The target is a DUF5615 domain-containing protein from Alphaproteobacteria, and the sequence used here may be just one domain of it. Its site combines a partly hydrophobic helix with neighboring loops rich in acidic and aromatic side chains. The binder is an antibody Fv, numbered sequentially along each chain. Binder residues are marked VH or VL, and unmarked residues belong to the target.

Target sequence: MLRLLLDECLSPTLVARAQARGVDATHVRFLGKAGYQDYNLIDIILAGEYCFVTNNARDFLKLFAEVEWHDGLVIILPQTRLAEQIVLFEAALDFVGGLDHTINRVVEVHSATDIRLSNLPPDELR

Starting design: VH: QVQLVQSGAEVKKPGASVKVSCKAFGYTSLRYKIHWVRQAPGQGLEWVGWIAMLLPFTNYAQKFQGRVTMTRDTSISTAYMELSRLRSDDTAVYYCARQEMKRRRFDIWGQGTMVTVSS VL: DIQMTQSPSSVSASVGDRVTIACRASESVFNILNWYQQRPGKAPQLLIYAASKLQSGVPSRFSGSGSGTDFTLTINSLQPEDFATYYCQQNTRDPTTFGGGTKLEIK

Here is the predicted structure of the unmutated complex.
Amino acid sequence: MLRLLLDECLSPTLVARAQARGVDATHVRFLGKAGYQDYNLIDIILAGEYCFVTNNARDFLKLFAEVEWHDGLVIILPQTRLAEQIVLFEAALDFVGGLDHTINRVVEVHSATDIRLSNLPPDELR
Amino acid sequence: QVQLVQSGAEVKKPGASVKVSCKAFGYTSLRYKIHWVRQAPGQGLEWVGWIAMLLPFTNYAQKFQGRVTMTRDTSISTAYMELSRLRSDDTAVYYCARQEMKRRRFDIWGQGTMVTVSS
Amino acid sequence: DIQMTQSPSSVSASVGDRVTIACRASESVFNILNWYQQRPGKAPQLLIYAASKLQSGVPSRFSGSGSGTDFTLTINSLQPEDFATYYCQQNTRDPTTFGGGTKLEIK
């Protein structure tokens, strides 16, 4: 089952949208209450086996490039208000739901109709 | 020199519980999972589950769900596996093995703990 | 769950021989396929990771190849210390699963 962790830059209300589709999801804001604030976020992502969702392409492409194996990275590139963010996130869920797996994949959401798939690390294709 | 040292052999009766420890030496980071793998006499390797050391995440094989509990004490770099309601087919050597968080291999193994379940 | 099928289950060979062990996954495990050596009465030890990469301290007579579903461990010029049981492992998803093992015996 797909397990999502949503980065701080995304609205926590998106969790309900994922859950309505049967996707196990949480938000980094909720991890602070569990005492995880002193840990690097990459360690939380890997230990929890999350597919990670963020606006921050630069930092997370760099971090995920160092990892032999991850459960996917979804980047919602437009910085938008909540209404559009919901549209983009649900488009991402539809795209990801059509994949046979998210392992070592990067899903870049440029718009609701422009979603691009790649591998990271690139040397470990497929 | 990194090593994992496990607690000593245990002899148990059916219905009892056993708790095996796995202490890490020579590695100061907590950025790893401890996997538990068992091997019945003359048999292959069977995964029981893992616990992350940095964060209290666990995942158990379905076969052991409800009978196994994995815990850790980060102050002494020690992981524990407790298996309850033991039966004779739980007789095995129980290994702990390290997986670094960014890797997908078990690079360090404990020496194993023989658990014998007999009446 | 991903099933790992290992063959042969045993092989008898002499010092100096070349031995090949096969491992097949029920679905793609990409290159996340590891090989372990287990000497009698000892814990497994990592030999090969990511299908073909040698773990530190492992002699170059060991090599691994394959990707996707079909993998091979090769031991060139067997040494006395190589007589052991060998296991492949996929670690792409939980549960991680192992092949049934290949016992390499001295002839």

Every complex described here is a computed model, and every binding outcome is a prediction drawn from those models, not a measurement.

In the starting design, CDR-H2 lies against Y36, Y39 and the helix from D43 to G48. CDR-H3 touches the same helix and extends basic side chains toward E66, E68 and W69, while CDR-L1 covers W69, H101 and I103. This design is the initial running best.

The first candidate carries VH M101L, in CDR-H3, and comes out far ahead in the prediction. The methionine rests on L46 and A47, and the leucine keeps both while also reaching D43. Elsewhere, VH A52 meets A47 and VH R104 gains a backbone hydrogen bond to E68. A branched, less flexible side chain may fit this helix face more snugly. The candidate becomes the running best.

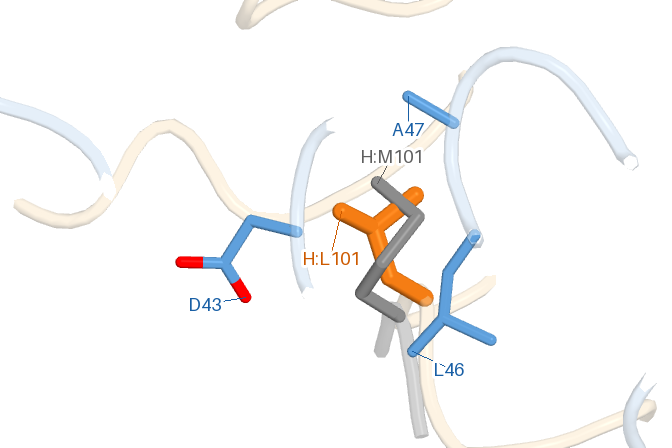
VH M101L beside D43, L46 and A47, with the old side chain in gray, the new one in orange and target residues in blue. Each close-up shows one of several predicted models, with close polar atoms joined by dashes; a bond that most other predictions lack is treated as absent in the text.

VL F30W, in CDR-L1, comes out level with the running best. The tryptophan retains the phenylalanine's contacts with W69 and H101 and adds L125. The extra ring surface brings no evident benefit, and the mutation is not kept.

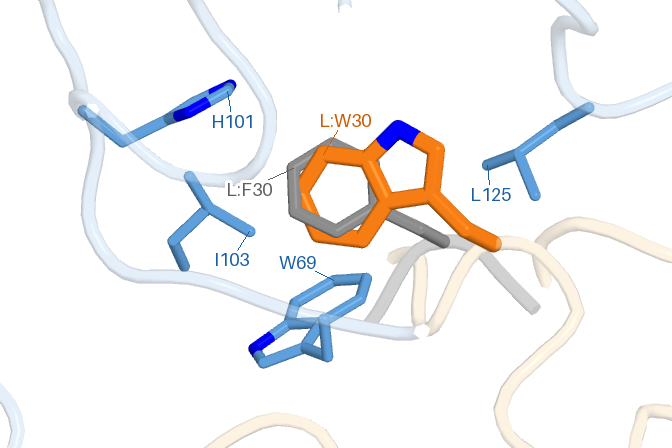
VL F30W with W69, H101, I103 and L125.

Combining VH F57N with VL N91F and VL D94G leaves the prediction about where it was. VH F57 spreads over I44, A47, G48 and Y50, whereas the asparagine reaches only G48. VL 91 merely grazes W69 in either form, and the glycine removes a negative charge near E49. Lost packing and relieved repulsion might cancel, but this candidate cannot separate them. None of the mutations is carried forward.

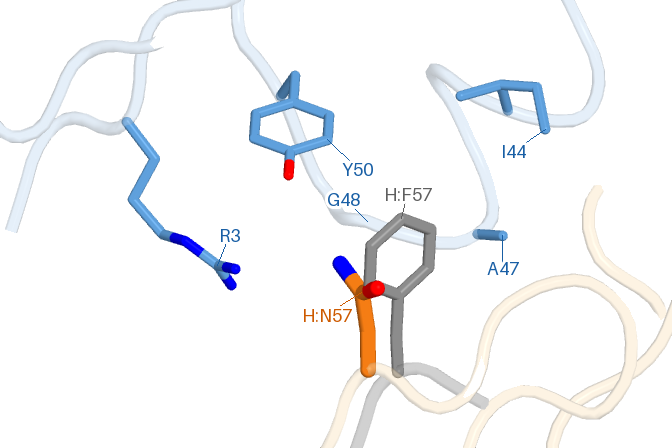
VH F57N near I44, A47, G48 and Y50.

With VH L55V, in CDR-H2, the prediction is again a near tie. The leucine contacts only I44, while the shorter valine settles among Y36, Y39, D43 and I44. Its neighbor VH P56 also meets the two tyrosines, but VH W50 leaves E49 and VH R104 loses its hydrogen bond to E68. This looks like an even trade, and the running best stands.

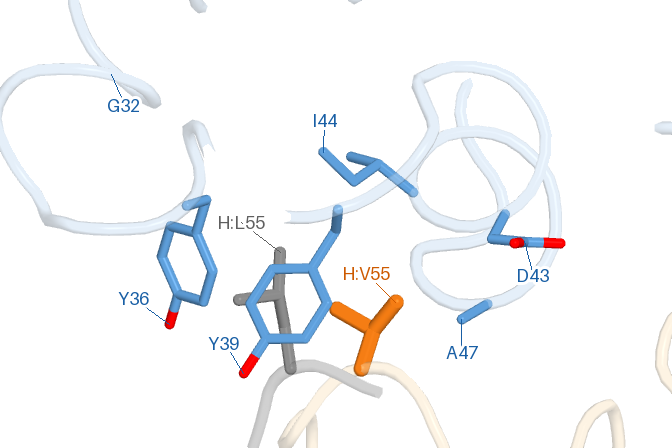
VH L55V among Y36, Y39, D43 and I44.

The next candidate joins VH L54W, VH L55I and VL T92V, and it falls far behind in the prediction. The tryptophan adds A47 to the existing D43 contact, and the isoleucine adds Y39 to I44. VL 92 keeps its packing and backbone hydrogen bond with W69. However, VH K33 and VH A52 no longer rest on A47, so the large ring may be displacing its neighbors from the helix. All three mutations are dropped.

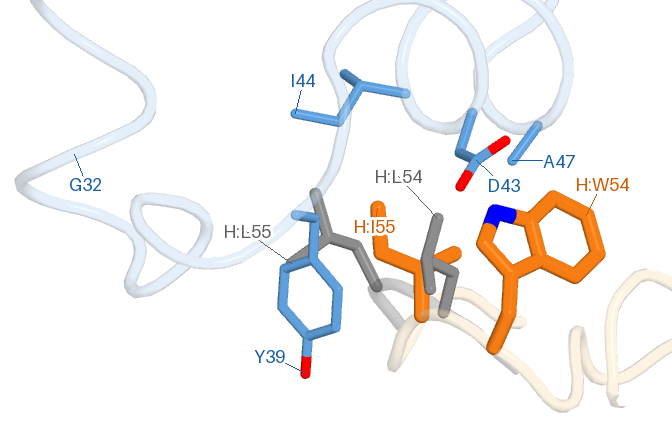
VH L54W and VH L55I with Y39, D43, I44 and A47.

VH K102L paired with VL N31R comes out neither ahead nor behind. The leucine keeps V67 and adds L46, but the backbone hydrogen bond that the lysine makes with E68 is gone. At VL 31, a glancing approach to R126 gives way to contact with L125. The new packing may just offset the lost bond, and the pair is set aside.

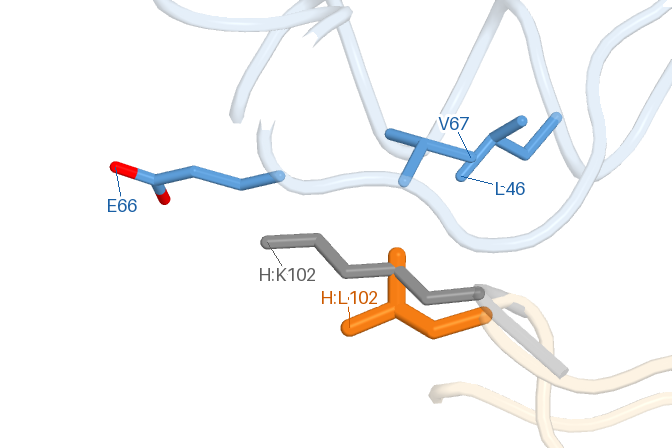
VH K102L next to L46, E66 and V67.

VH L54Y and VH F57L together put the candidate far behind in the prediction. The tyrosine touches Y39 as well as D43, while the leucine keeps A47 and exchanges I44, G48 and Y50 for Y36. VH L101 also loses L46, and VH A52 loses A47. A poorer seat on the helix is a plausible cause, though neither mutation can be blamed alone. Neither is kept.

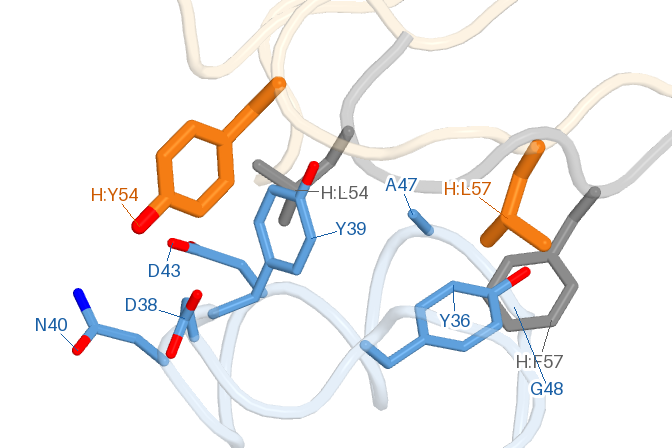
VH F57L and VH L54Y with Y36, Y39, D43, A47 and G48.

For VH R105H, in CDR-H3, the prediction is essentially unchanged. The arginine forms a salt bridge with E68, whereas the histidine finds no lasting partner. The backbone hydrogen bonds from VH K102 and VH R104 to E68 disappear too. The contacts do not explain why these losses cost so little. The arginine stays.

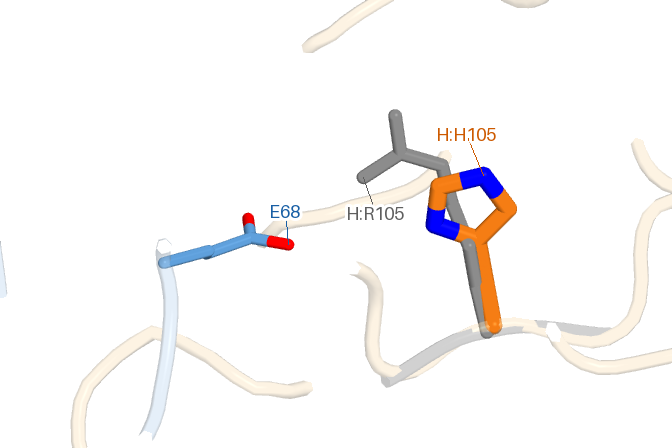
VH R105H and E68.

A candidate with VH F57M and VL F30Y comes out behind the running best. The methionine holds A47 and G48 and picks up Y36, but gives up I44 and Y50. The tyrosine keeps H101 and loses W69. Reduced packing at either patch could account for the decline, and both mutations are discarded.

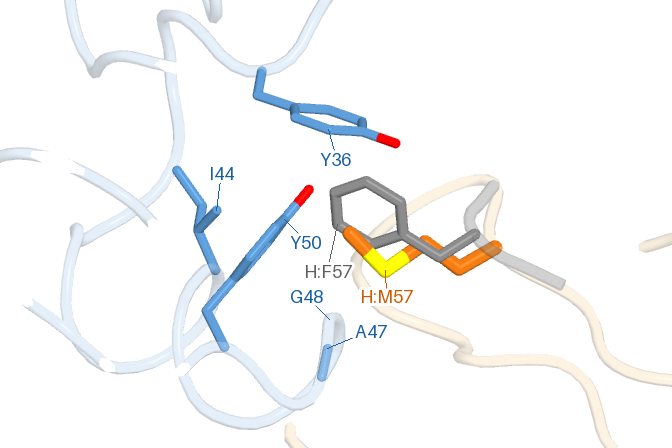
VH F57M beside Y36, I44, A47, G48 and Y50.

The combination of VH L101I, VH K102L and VL N91D lands far behind in the prediction. The isoleucine contacts L46 and A47 but not D43, and the leucine at VH 102 only skims the target, without the backbone bond to E68. The aspartate at VL 91 remains at the fringe of W69. A looser CDR-H3 or an added negative charge facing an acidic site could each be responsible. The running best is unchanged.

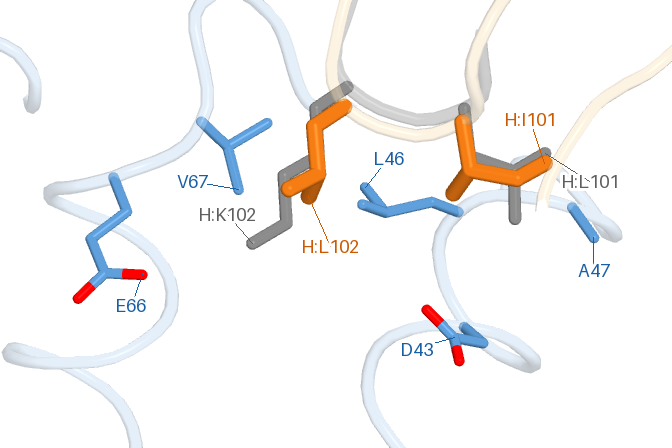
VH K102L and VH L101I with D43, L46, A47, E66 and V67.

With VH A52S, VH L54Y and VL F30L, the candidate comes out behind. Both VH positions keep their partners, A47 and D43 respectively, while VL 30 holds H101 and moves from W69 to I103 and L125. VH R103 gains a salt bridge with E68, but the backbone hydrogen bonds to E68 and W69 are lost. The contacts single out no one cause, and the set is not retained.

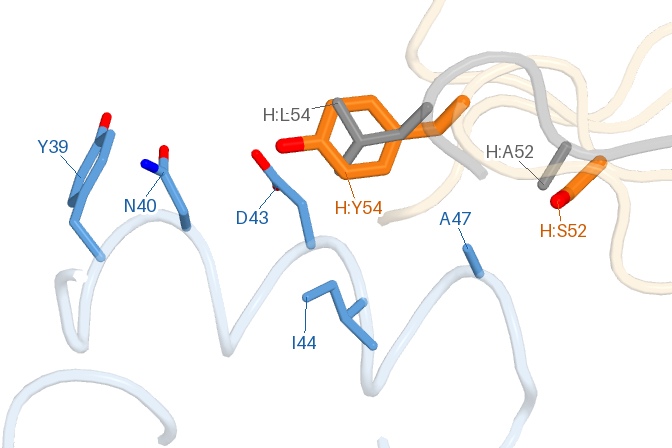
VH L54Y and VH A52S near Y39, N40, D43, I44 and A47.

Pairing VH L54W with VL R93S leaves the candidate far behind in the prediction. In the running best, VH L54 lies against D43 and VL R93 just brushes I103. The mutant cannot be placed reliably on the target, so its contacts cannot be read, and it is dropped. Every candidate so far with an aromatic residue at VH 54 trails, which suggests limited room there, although each carries other mutations too.

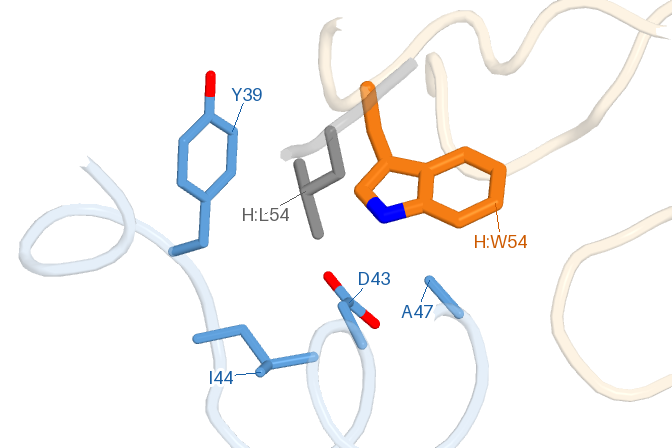
VH L54W with Y39, D43, I44 and A47.

VH L101I, VH R103K and VL N31K together come out ahead in the prediction. Here the isoleucine keeps D43, L46 and A47. VH 103 goes from faint contact with E66 and E68 to none that persists, and VL K31 rests against R126, which the asparagine hardly reaches. The Fv also shifts, giving VH W50 a hydrogen bond to E49 while the backbone bonds to E68 are lost. The gain may come from this repositioning and cannot be assigned to one mutation. All three enter the running best.

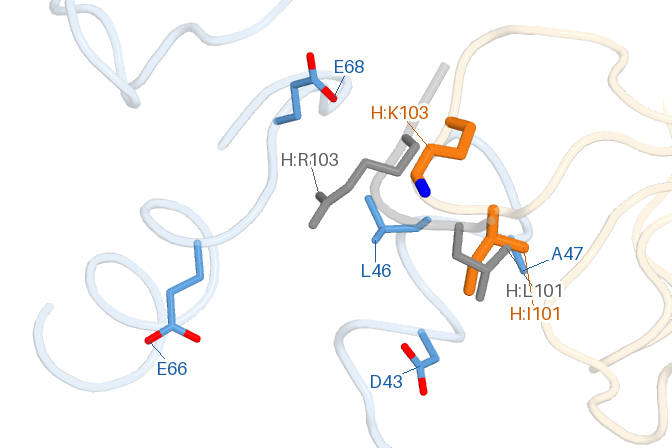
VH L101I and VH R103K with D43, L46, A47, E66 and E68.

On that background, VH L55V plus VL F30L moves ahead in the prediction. The valine again extends an I44 contact to Y36, Y39 and D43, and the leucine at VL 30 keeps H101 and I103 while releasing L125. The Fv shifts once more, so that VH K33 hydrogen bonds to the backbone of A47 and VH W50 loses its bond to E49. Earlier, the valine is neutral alone and the leucine is part of a trailing candidate, so their value appears to depend on context. Both are carried forward.

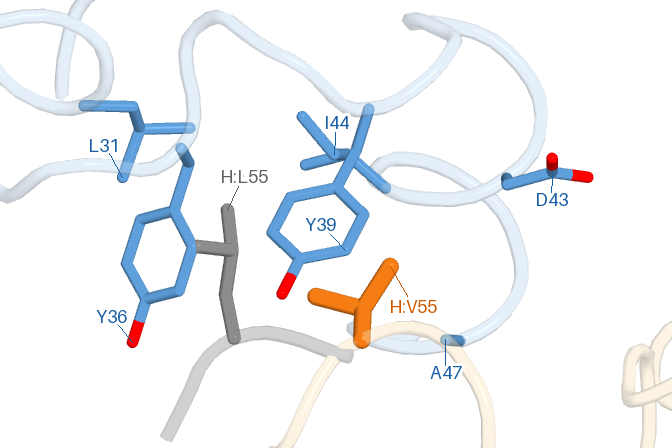
VH L55V beside Y36, Y39, D43, I44 and A47.

VH F57M with VL R93K comes out even with the new running best. The methionine covers Y36, I44, A47 and G48 just as the phenylalanine does, which suggests that a ring is not essential here. VL 93 loses only a marginal contact with D100. Neither mutation is adopted.

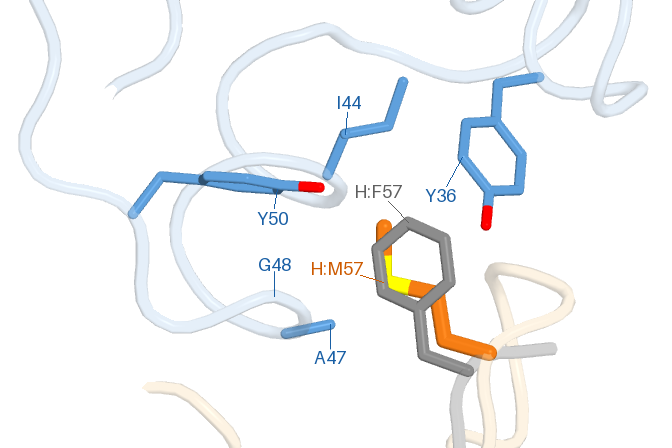
VH F57M with Y36, I44, A47 and G48.

The single mutation VH R104D, in CDR-H3, comes out far behind in the prediction. The arginine lies against W69 and forms a salt bridge with D71. The aspartate still touches W69, but it loses the bridge and brings a negative charge close to E68. Replacing attraction with repulsion on this acidic loop is the likely cause, and the arginine stays.

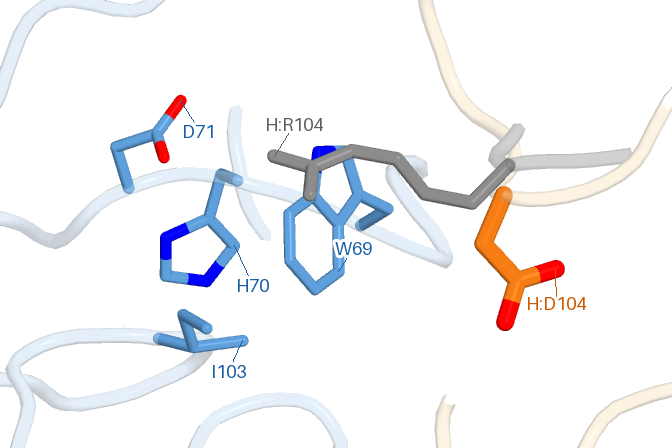
VH R104D near W69, H70, D71 and I103.

VL L30G, also made alone, drops far behind the running best. The leucine fits against H101 and I103, whereas glycine, lacking a side chain, retains only a trace of contact with H101. Across the interface, VH V55 loses D43 and I44, so bulk at VL 30 may help steady the whole Fv. The leucine is kept.

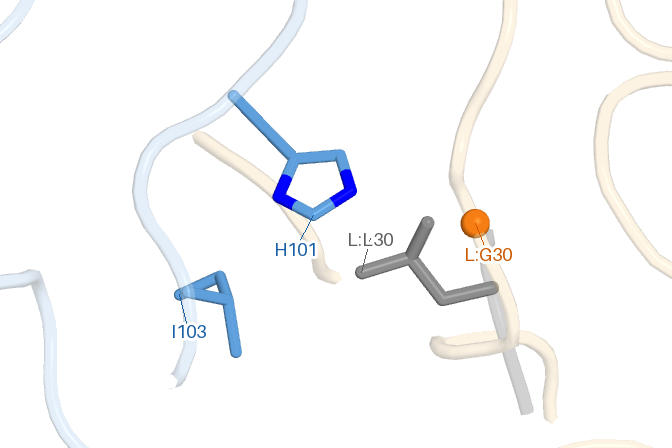
VL L30G with H101 and I103.

The best design overall differs from the start by VH L55V, VH M101I, VH R103K, VL F30L and VL N31K. It comes out far ahead of the starting design in the prediction, and its interface is modeled with confidence.

Final design: VH: QVQLVQSGAEVKKPGASVKVSCKAFGYTSLRYKIHWVRQAPGQGLEWVGWIAMLVPFTNYAQKFQGRVTMTRDTSISTAYMELSRLRSDDTAVYYCARQEIKKRRFDIWGQGTMVTVSS VL: DIQMTQSPSSVSASVGDRVTIACRASESVLKILNWYQQRPGKAPQLLIYAASKLQSGVPSRFSGSGSGTDFTLTINSLQPEDFATYYCQQNTRDPTTFGGGTKLEIK

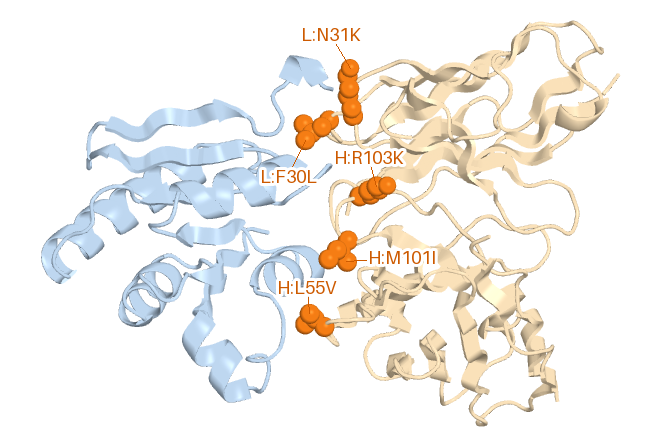
The whole final complex, with the target in pale blue, the binder in pale orange and the side chains that differ from the start as orange spheres.

Against the target's helix, the predictions favor compact, branched hydrophobic side chains. The clearest case is VH 101, beside D43 and L46, where leucine is far ahead of methionine and isoleucine serves in the best design. Leucine at VH 54 and valine or leucine at VH 55 continue this surface toward I44 and Y39, while VH 57 can be phenylalanine or, in a suitable background, methionine. Over H101 and I103, the predictions favor a substantial hydrophobic side chain at VL 30, with no advantage in enlarging it to tryptophan.

Around the acidic residues, the favored design presents positive charge. The strongest evidence is for arginine at VH 104, against W69 and D71. VH R31 and VH K33 pair with D43 and E49 but are never varied, and the salt bridge from VH R105 appears dispensable. The predictions argue against an acidic residue at VH 104, against glycine at VL 30 and, on evidence from combined mutations only, against large aromatic residues at VH 54.